# Tuning a minibinder against the chemoreceptor deamidase CheD

A phenylalanine in a loop of the target, surrounded by binder side chains, is the landmark of this site. The target is the probable chemoreceptor glutamine deamidase CheD from Syntrophomonas wolfei subsp. wolfei, and the binder is an 88-residue minibinder.

Target sequence: MSKIIQVGMADFKMATAPDKLITAGLGSCIGICLYDKVIKLGSLTHIMLPSSSQAKNASNEAKFADTGLKLAIREMEKNGAQASRLLAKIAGGAQMFKFSGESDIMKIGERNSVAVKENLQLHRIKLLSSDTGGNYGRTIIFDPETGDLLVKTIGHGERII

Starting binder: DEEEEKEVEKIIRKLEKLLSRSVSEDDALEFIYANYMDLLENKFDEEKNILTIKARFKNAIITIIFERRKGDGGGPSVSFRIISRRVR

Predicted starting complex, target first:
Amino acid sequence: MSKIIQVGMADFKMATAPDKLITAGLGSCIGICLYDKVIKLGSLTHIMLPSSSQAKNASNEAKFADTGLKLAIREMEKNGAQASRLLAKIAGGAQMFKFSGESDIMKIGERNSVAVKENLQLHRIKLLSSDTGGNYGRTIIFDPETGDLLVKTIGHGERII
Amino acid sequence: DEEEEKEVEKIIRKLEKLLSRSVSEDDALEFIYANYMDLLENKFDEEKNILTIKARFKNAIITIIFERRKGDGGGPSVSFRIISRRVR
């Protein structure tokens, strides 16, 4: 029996086929999926913030783009993945609520997206697809058997990336 | 404990002042980050059109709720509420 494994906020999980990974409630947060298609191992990390370097409490690695990606790579390698085979797909990084204000600073959802992409490049992991930005929430389901990332939005349909 | 309650009340007043000028999730998250609050939840409920942000500060969990509603004649409007709950 296959299972759909829930990944909460600031959390990390792995799955092998035929199990799948789900995370919901992505607003400005990013779901990072890593995939080794040779062994059909995938992971899903639900990060909330772009960098651990300015946080007073950075003990939860999965909360931040930089440490969350390191955690995912390390744990996948412990389970037989090879870093050179890892491929990535990401989703989230929305700006849910905004109206005229004084801030002209890059929005937190966009900063999360940029940080994830920068860290993927740093670790030489190819980003296959992304569904980031916008002003709507996302639920994502990752399937390690196919490598498909299903992105669901209430009122905006579903898509596979 | 009583000193922590005073600090919690002060941080909430600062947050209310900030969001009253600009109802923005980004400003709320930057405030949480800048004040070393422990972000616990950042979840969007698309059916209710509600964004919930929770952070721990001292002996309290501070919850910020943003809601989007249609405004009179001008398009959607966004409001916010701040709730605190004491924890041990």

All structures and mutation effects here are inferred by computation, not measured.

That phenylalanine is target Phe97, initially contacted by binder Phe44, Leu51, Phe66, Arg68 and Val78. Each variant is built on and compared with the best design so far, called the reference. Mutations are always in the binder.

## 1. Glu46→Asp

The predicted verdict on Glu46→Asp is essentially unchanged binding. Both acids hydrogen-bond from this loop to the backbone of target Gly137 and pack against Ile154, so the shorter one apparently reaches far enough. Asp also packs on Gly137, while binder Tyr33 loses its hydrogen bond to target Gln54. Glu46 stays.

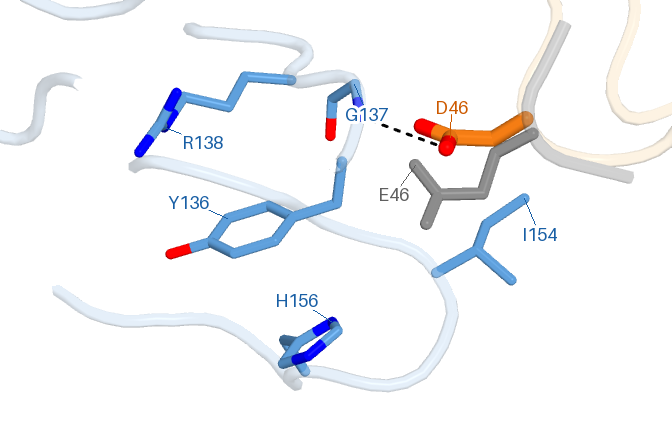
Glu46→Asp near target Gly137 and Ile154, with the old side chain gray, the new one orange and target residues blue. Each close-up shows one of several predicted models, with close polar atoms joined by dashes; a bond that most other predictions lack is treated as absent in the text.

## 2. Leu39→Asp

In the Leu39→Asp variant, predicted recognition of the target is poorer than in the reference. Leu39, in the first strand, packs against target Met48 and Leu49 and makes a backbone hydrogen bond to Lys63. The variant has no reliable pose, but burying a charge against that greasy pair is probably costly. Leu39 stays.

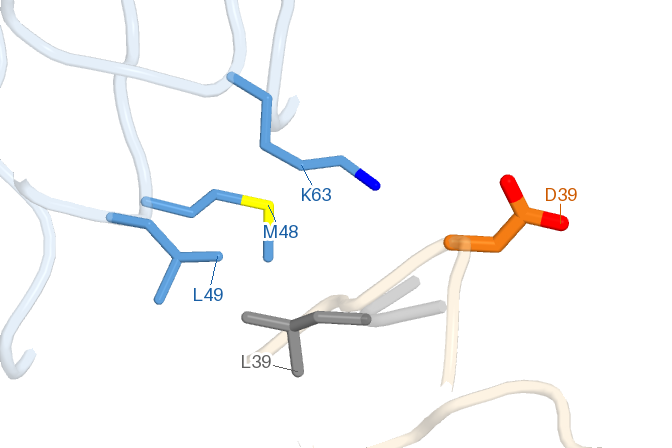
Leu39→Asp, overlaid on the reference pose, with target Met48, Leu49 and Lys63.

## 3. Arg21→Lys

Arg21→Lys comes out roughly neutral for modelled binding. Neither residue makes a lasting target contact from the first helix, and the positive charge is preserved. The reference is unchanged.

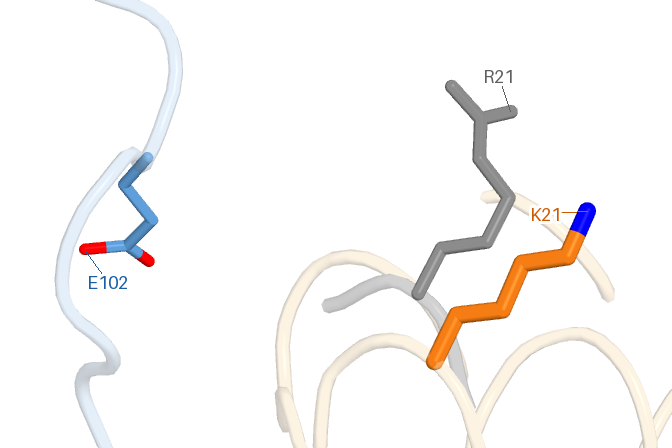
Arg21→Lys with target Glu102.

## 4. Arg68→Trp

For Arg68→Trp, the computed verdict is reduced binding. Arg68, in the third strand, hydrogen-bonds to the backbone of target Met96 and packs on Phe97. A rigid indole may be unable to do both, though the variant's placement is too uncertain to tell. Arg68 is retained.

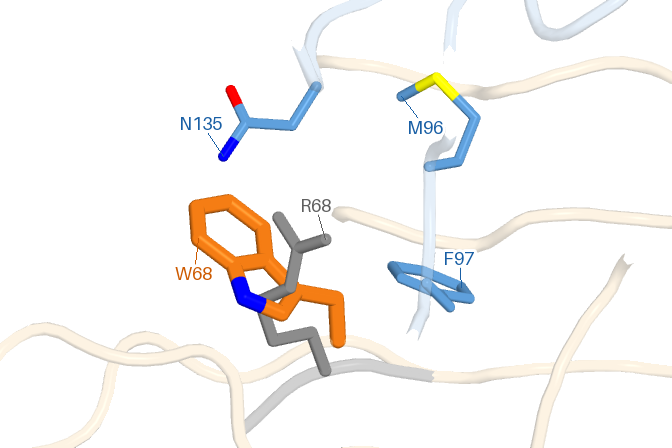
Arg68→Trp, overlaid on the reference pose, with target Met96 and Phe97.

## 5. Ser24→Met

With Ser24→Met, expected recognition about equals that of the reference. The loop serine only grazes target Phe97, whereas methionine packs against Phe99. An added hydrophobic contact evidently need not bring a gain, and Ser24 stays.

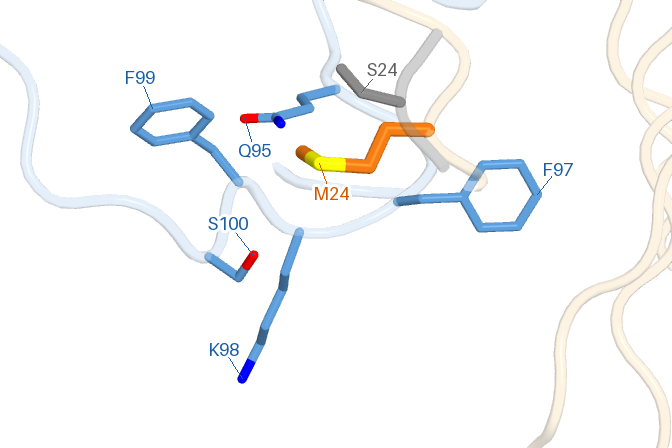
Ser24→Met beside target Phe97 and Phe99.

## 6. Arg68→Phe

Arg68→Phe is predicted to destabilize binding, and again no dependable pose emerges. Phenylalanine's side chain cannot replace arginine's hydrogen bond to the target Met96 backbone. Taken with the tryptophan result, this suggests that the position needs a long, flexible donor more than another ring beside Phe97. Arg68 remains.

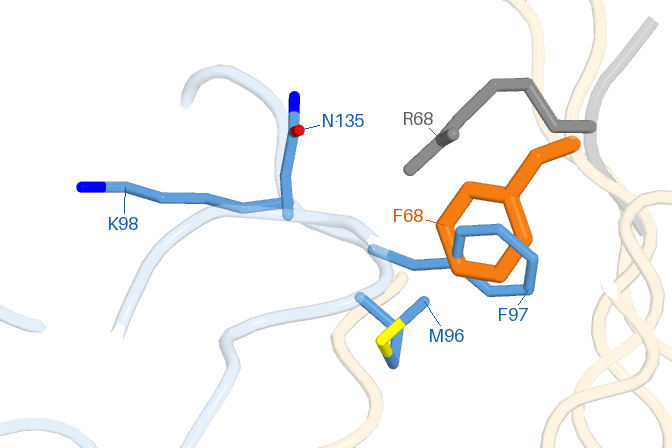
Arg68→Phe, overlaid on the reference pose, with target Met96 and Phe97.

## 7. Glu25→Asp

The predicted verdict on Glu25→Asp is improved binding. Glu25, in the second helix, hydrogen-bonds to the backbone of target Met96 and Phe97 and packs on Met96. Aspartate keeps all of this and also packs on Phe97. The shorter side chain plausibly draws the loop closer, with less flexibility to lose. This becomes the reference.

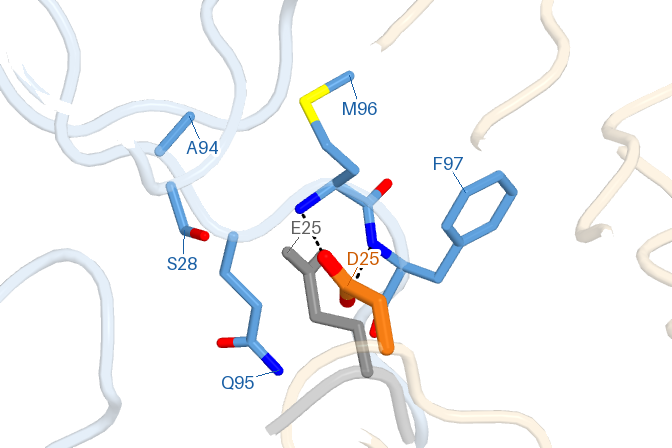
Glu25→Asp with target Gln95, Met96 and Phe97.

## 8. Lys43→Phe

In the Lys43→Phe variant, modelled recognition improves over the reference. From the first strand, lysine packs only against target Met9, while phenylalanine also covers Ala24 and Gly25. Those small residues probably leave a shallow surface that suits a flat ring. Phe43 is carried forward with Asp25.

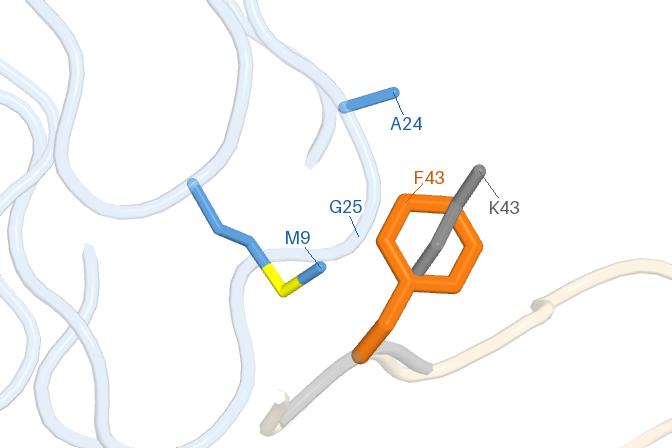
Lys43→Phe with target Met9, Ala24 and Gly25.

## 9. Leu51→Tyr

Leu51→Tyr is computed to weaken binding. Leu51, in the second strand, packs against target Met96 and Phe97. Tyrosine keeps those contacts and adds hydrogen bonds to the side chain and backbone of Ser28. Elsewhere, binder Tyr33 gains contact with target Pro50, and binder Val78 replaces Ser22 against Phe99.

The contacts alone don't explain the loss, although crowding or the cost of burying a hydroxyl could. Leu51 stays.

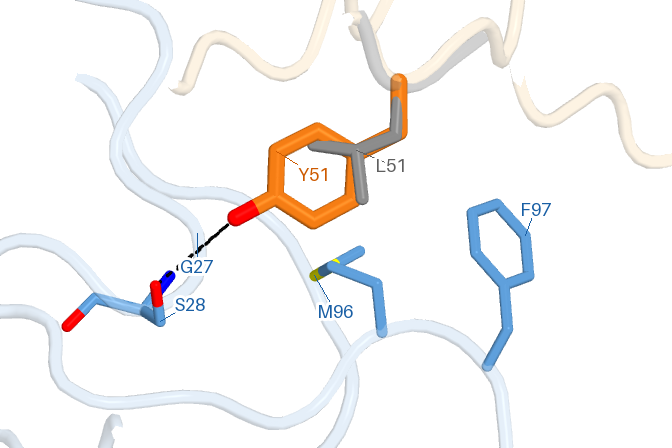
Leu51→Tyr with target Ser28, Met96 and Phe97.

## 10. Asn42→Gln

For Asn42→Gln, the predicted verdict is greatly reduced binding. Asn42, in the first strand, hydrogen-bonds to target Ser28 and packs on Cys29. Glutamine does both and adds a bond to the Ser28 backbone, while binder Tyr33 picks up target Pro50. Nothing there accounts for so large a drop, but the extra methylene may strain a tight fit. Asn42 is kept.

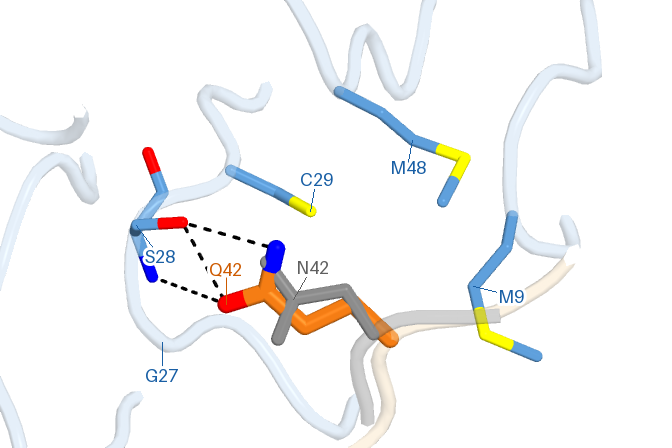
Asn42→Gln with target Ser28 and Cys29.

## 11. Phe43→Tyr

With Phe43→Tyr, computed recognition is about level with the reference. Both rings lie against target Met9, Ala24 and Gly25, suggesting that the ring does the work and the hydroxyl is merely tolerated. Phe43 stays.

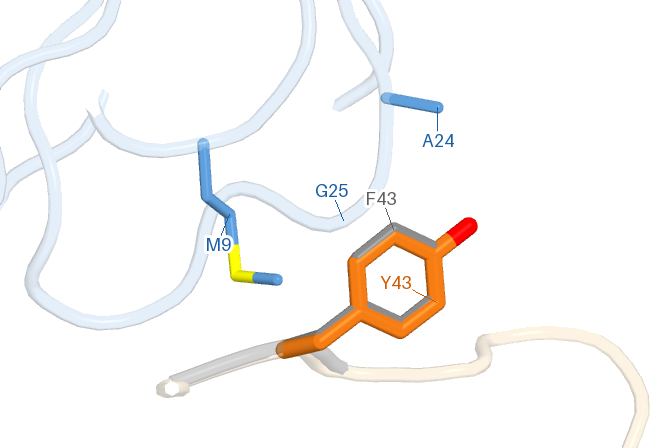
Phe43→Tyr with target Met9, Ala24 and Gly25.

## 12. Leu18→Ile

Leu18→Ile is close to neutral for predicted binding. Neither isomer touches the target consistently from this spot in the first helix, so the interface has little reason to respond. Leu18 stays.

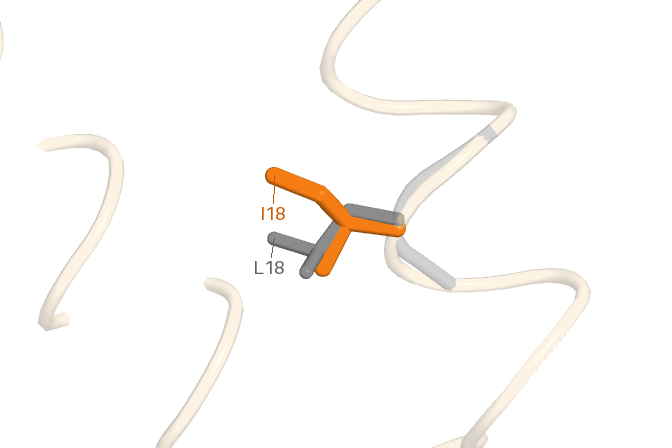
Leu18→Ile, with no target residue near enough to be drawn.

## 13. Asn42→Asp

The modelled verdict on Asn42→Asp is reduced binding. Aspartate keeps the hydrogen bond to target Ser28 and the packing on Cys29, so the cause isn't visible in the contacts. It matches asparagine in size but adds a charge and lacks the amide donor. Together with glutamine, this suggests that both length and neutrality matter. Asn42 remains.

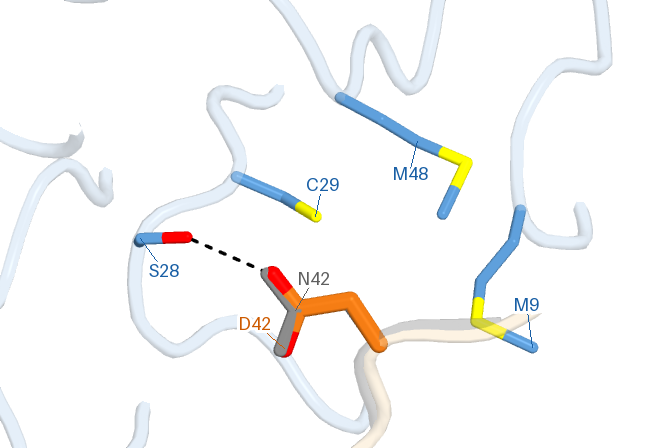
Asn42→Asp with target Ser28 and Cys29.

## 14. Val23→Ile

In the Val23→Ile variant, predicted recognition is better than in the reference. In this background, both valine and isoleucine only brush target Phe97, Lys98 and Phe99, leaving the gain unexplained. The extra carbon might help settle the binder loop leading to Asp25. Ile23 joins the reference.

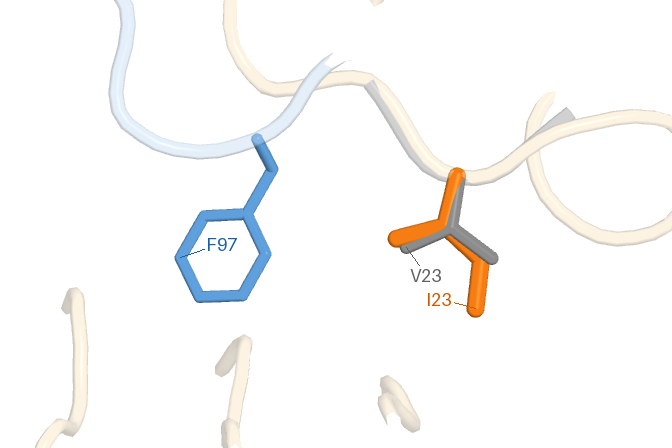
Val23→Ile near target Phe97.

## 15. Glu46→Asp

On the updated reference, Glu46→Asp is about neutral for expected binding. Glu46 now packs on target Gly137 and Ile154 and hydrogen-bonds to Thr139 and the Ile154 backbone. Aspartate keeps only the packing, so those bonds seem to contribute little. Glu46 stays.

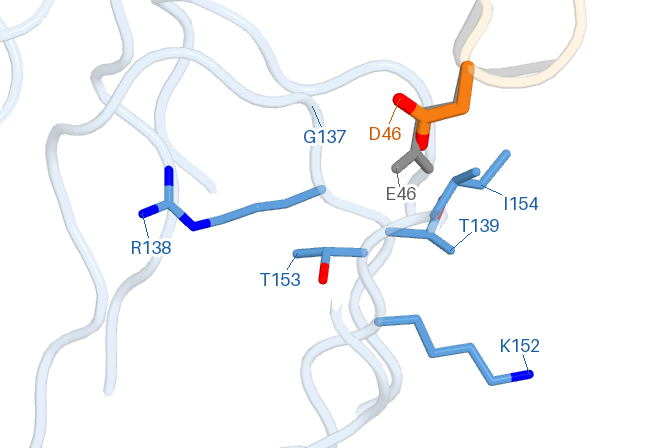
Glu46→Asp with target Gly137, Thr139 and Ile154.

## What this target wants from a binder

The best design is variant 14, carrying Val23→Ile, Glu25→Asp and Lys43→Phe. Its interface is modelled with confidence, and its predicted binding is far better than at the start.

Final binder: DEEEEKEVEKIIRKLEKLLSRSISDDDALEFIYANYMDLLENFFDEEKNILTIKARFKNAIITIIFERRKGDGGGPSVSFRIISRRVR

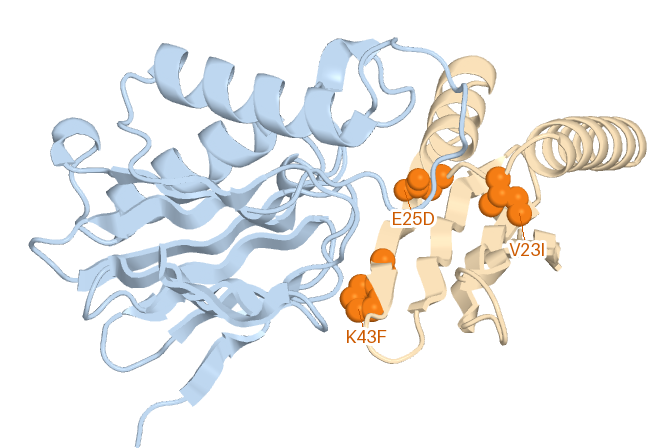
The final complex, with the target pale blue, the binder pale orange and side chains that differ from the start as orange spheres.

Around target Met96 and Phe97, the predictions favor a short acid at binder position 25 and arginine at 68, both bonding to the target backbone, with leucine packing from 51. Isoleucine is preferred to valine at nearby position 23.

Along the binder's first strand, they favor hydrophobic Leu39 against target Met48 and Leu49, the small neutral amide of Asn42 at Ser28 and Cys29, and Phe or Tyr at 43 over Met9, Ala24 and Gly25.

The model also has binder Phe44 on target Met96, Phe66 and Val78 on Phe97, and Leu29 on Ile108. Binder Glu30 and Asp38 form salt bridges with target Arg111 and Lys63, respectively. None of these positions is tested by mutation.

The predictions argue against aspartate at 39 or 42, glutamine at 42, tyrosine at 51, and Trp or Phe at 68, while the swaps tried at 18, 21, 24 and 46 make little difference. Close fit appears to matter more here than added hydrogen bonds.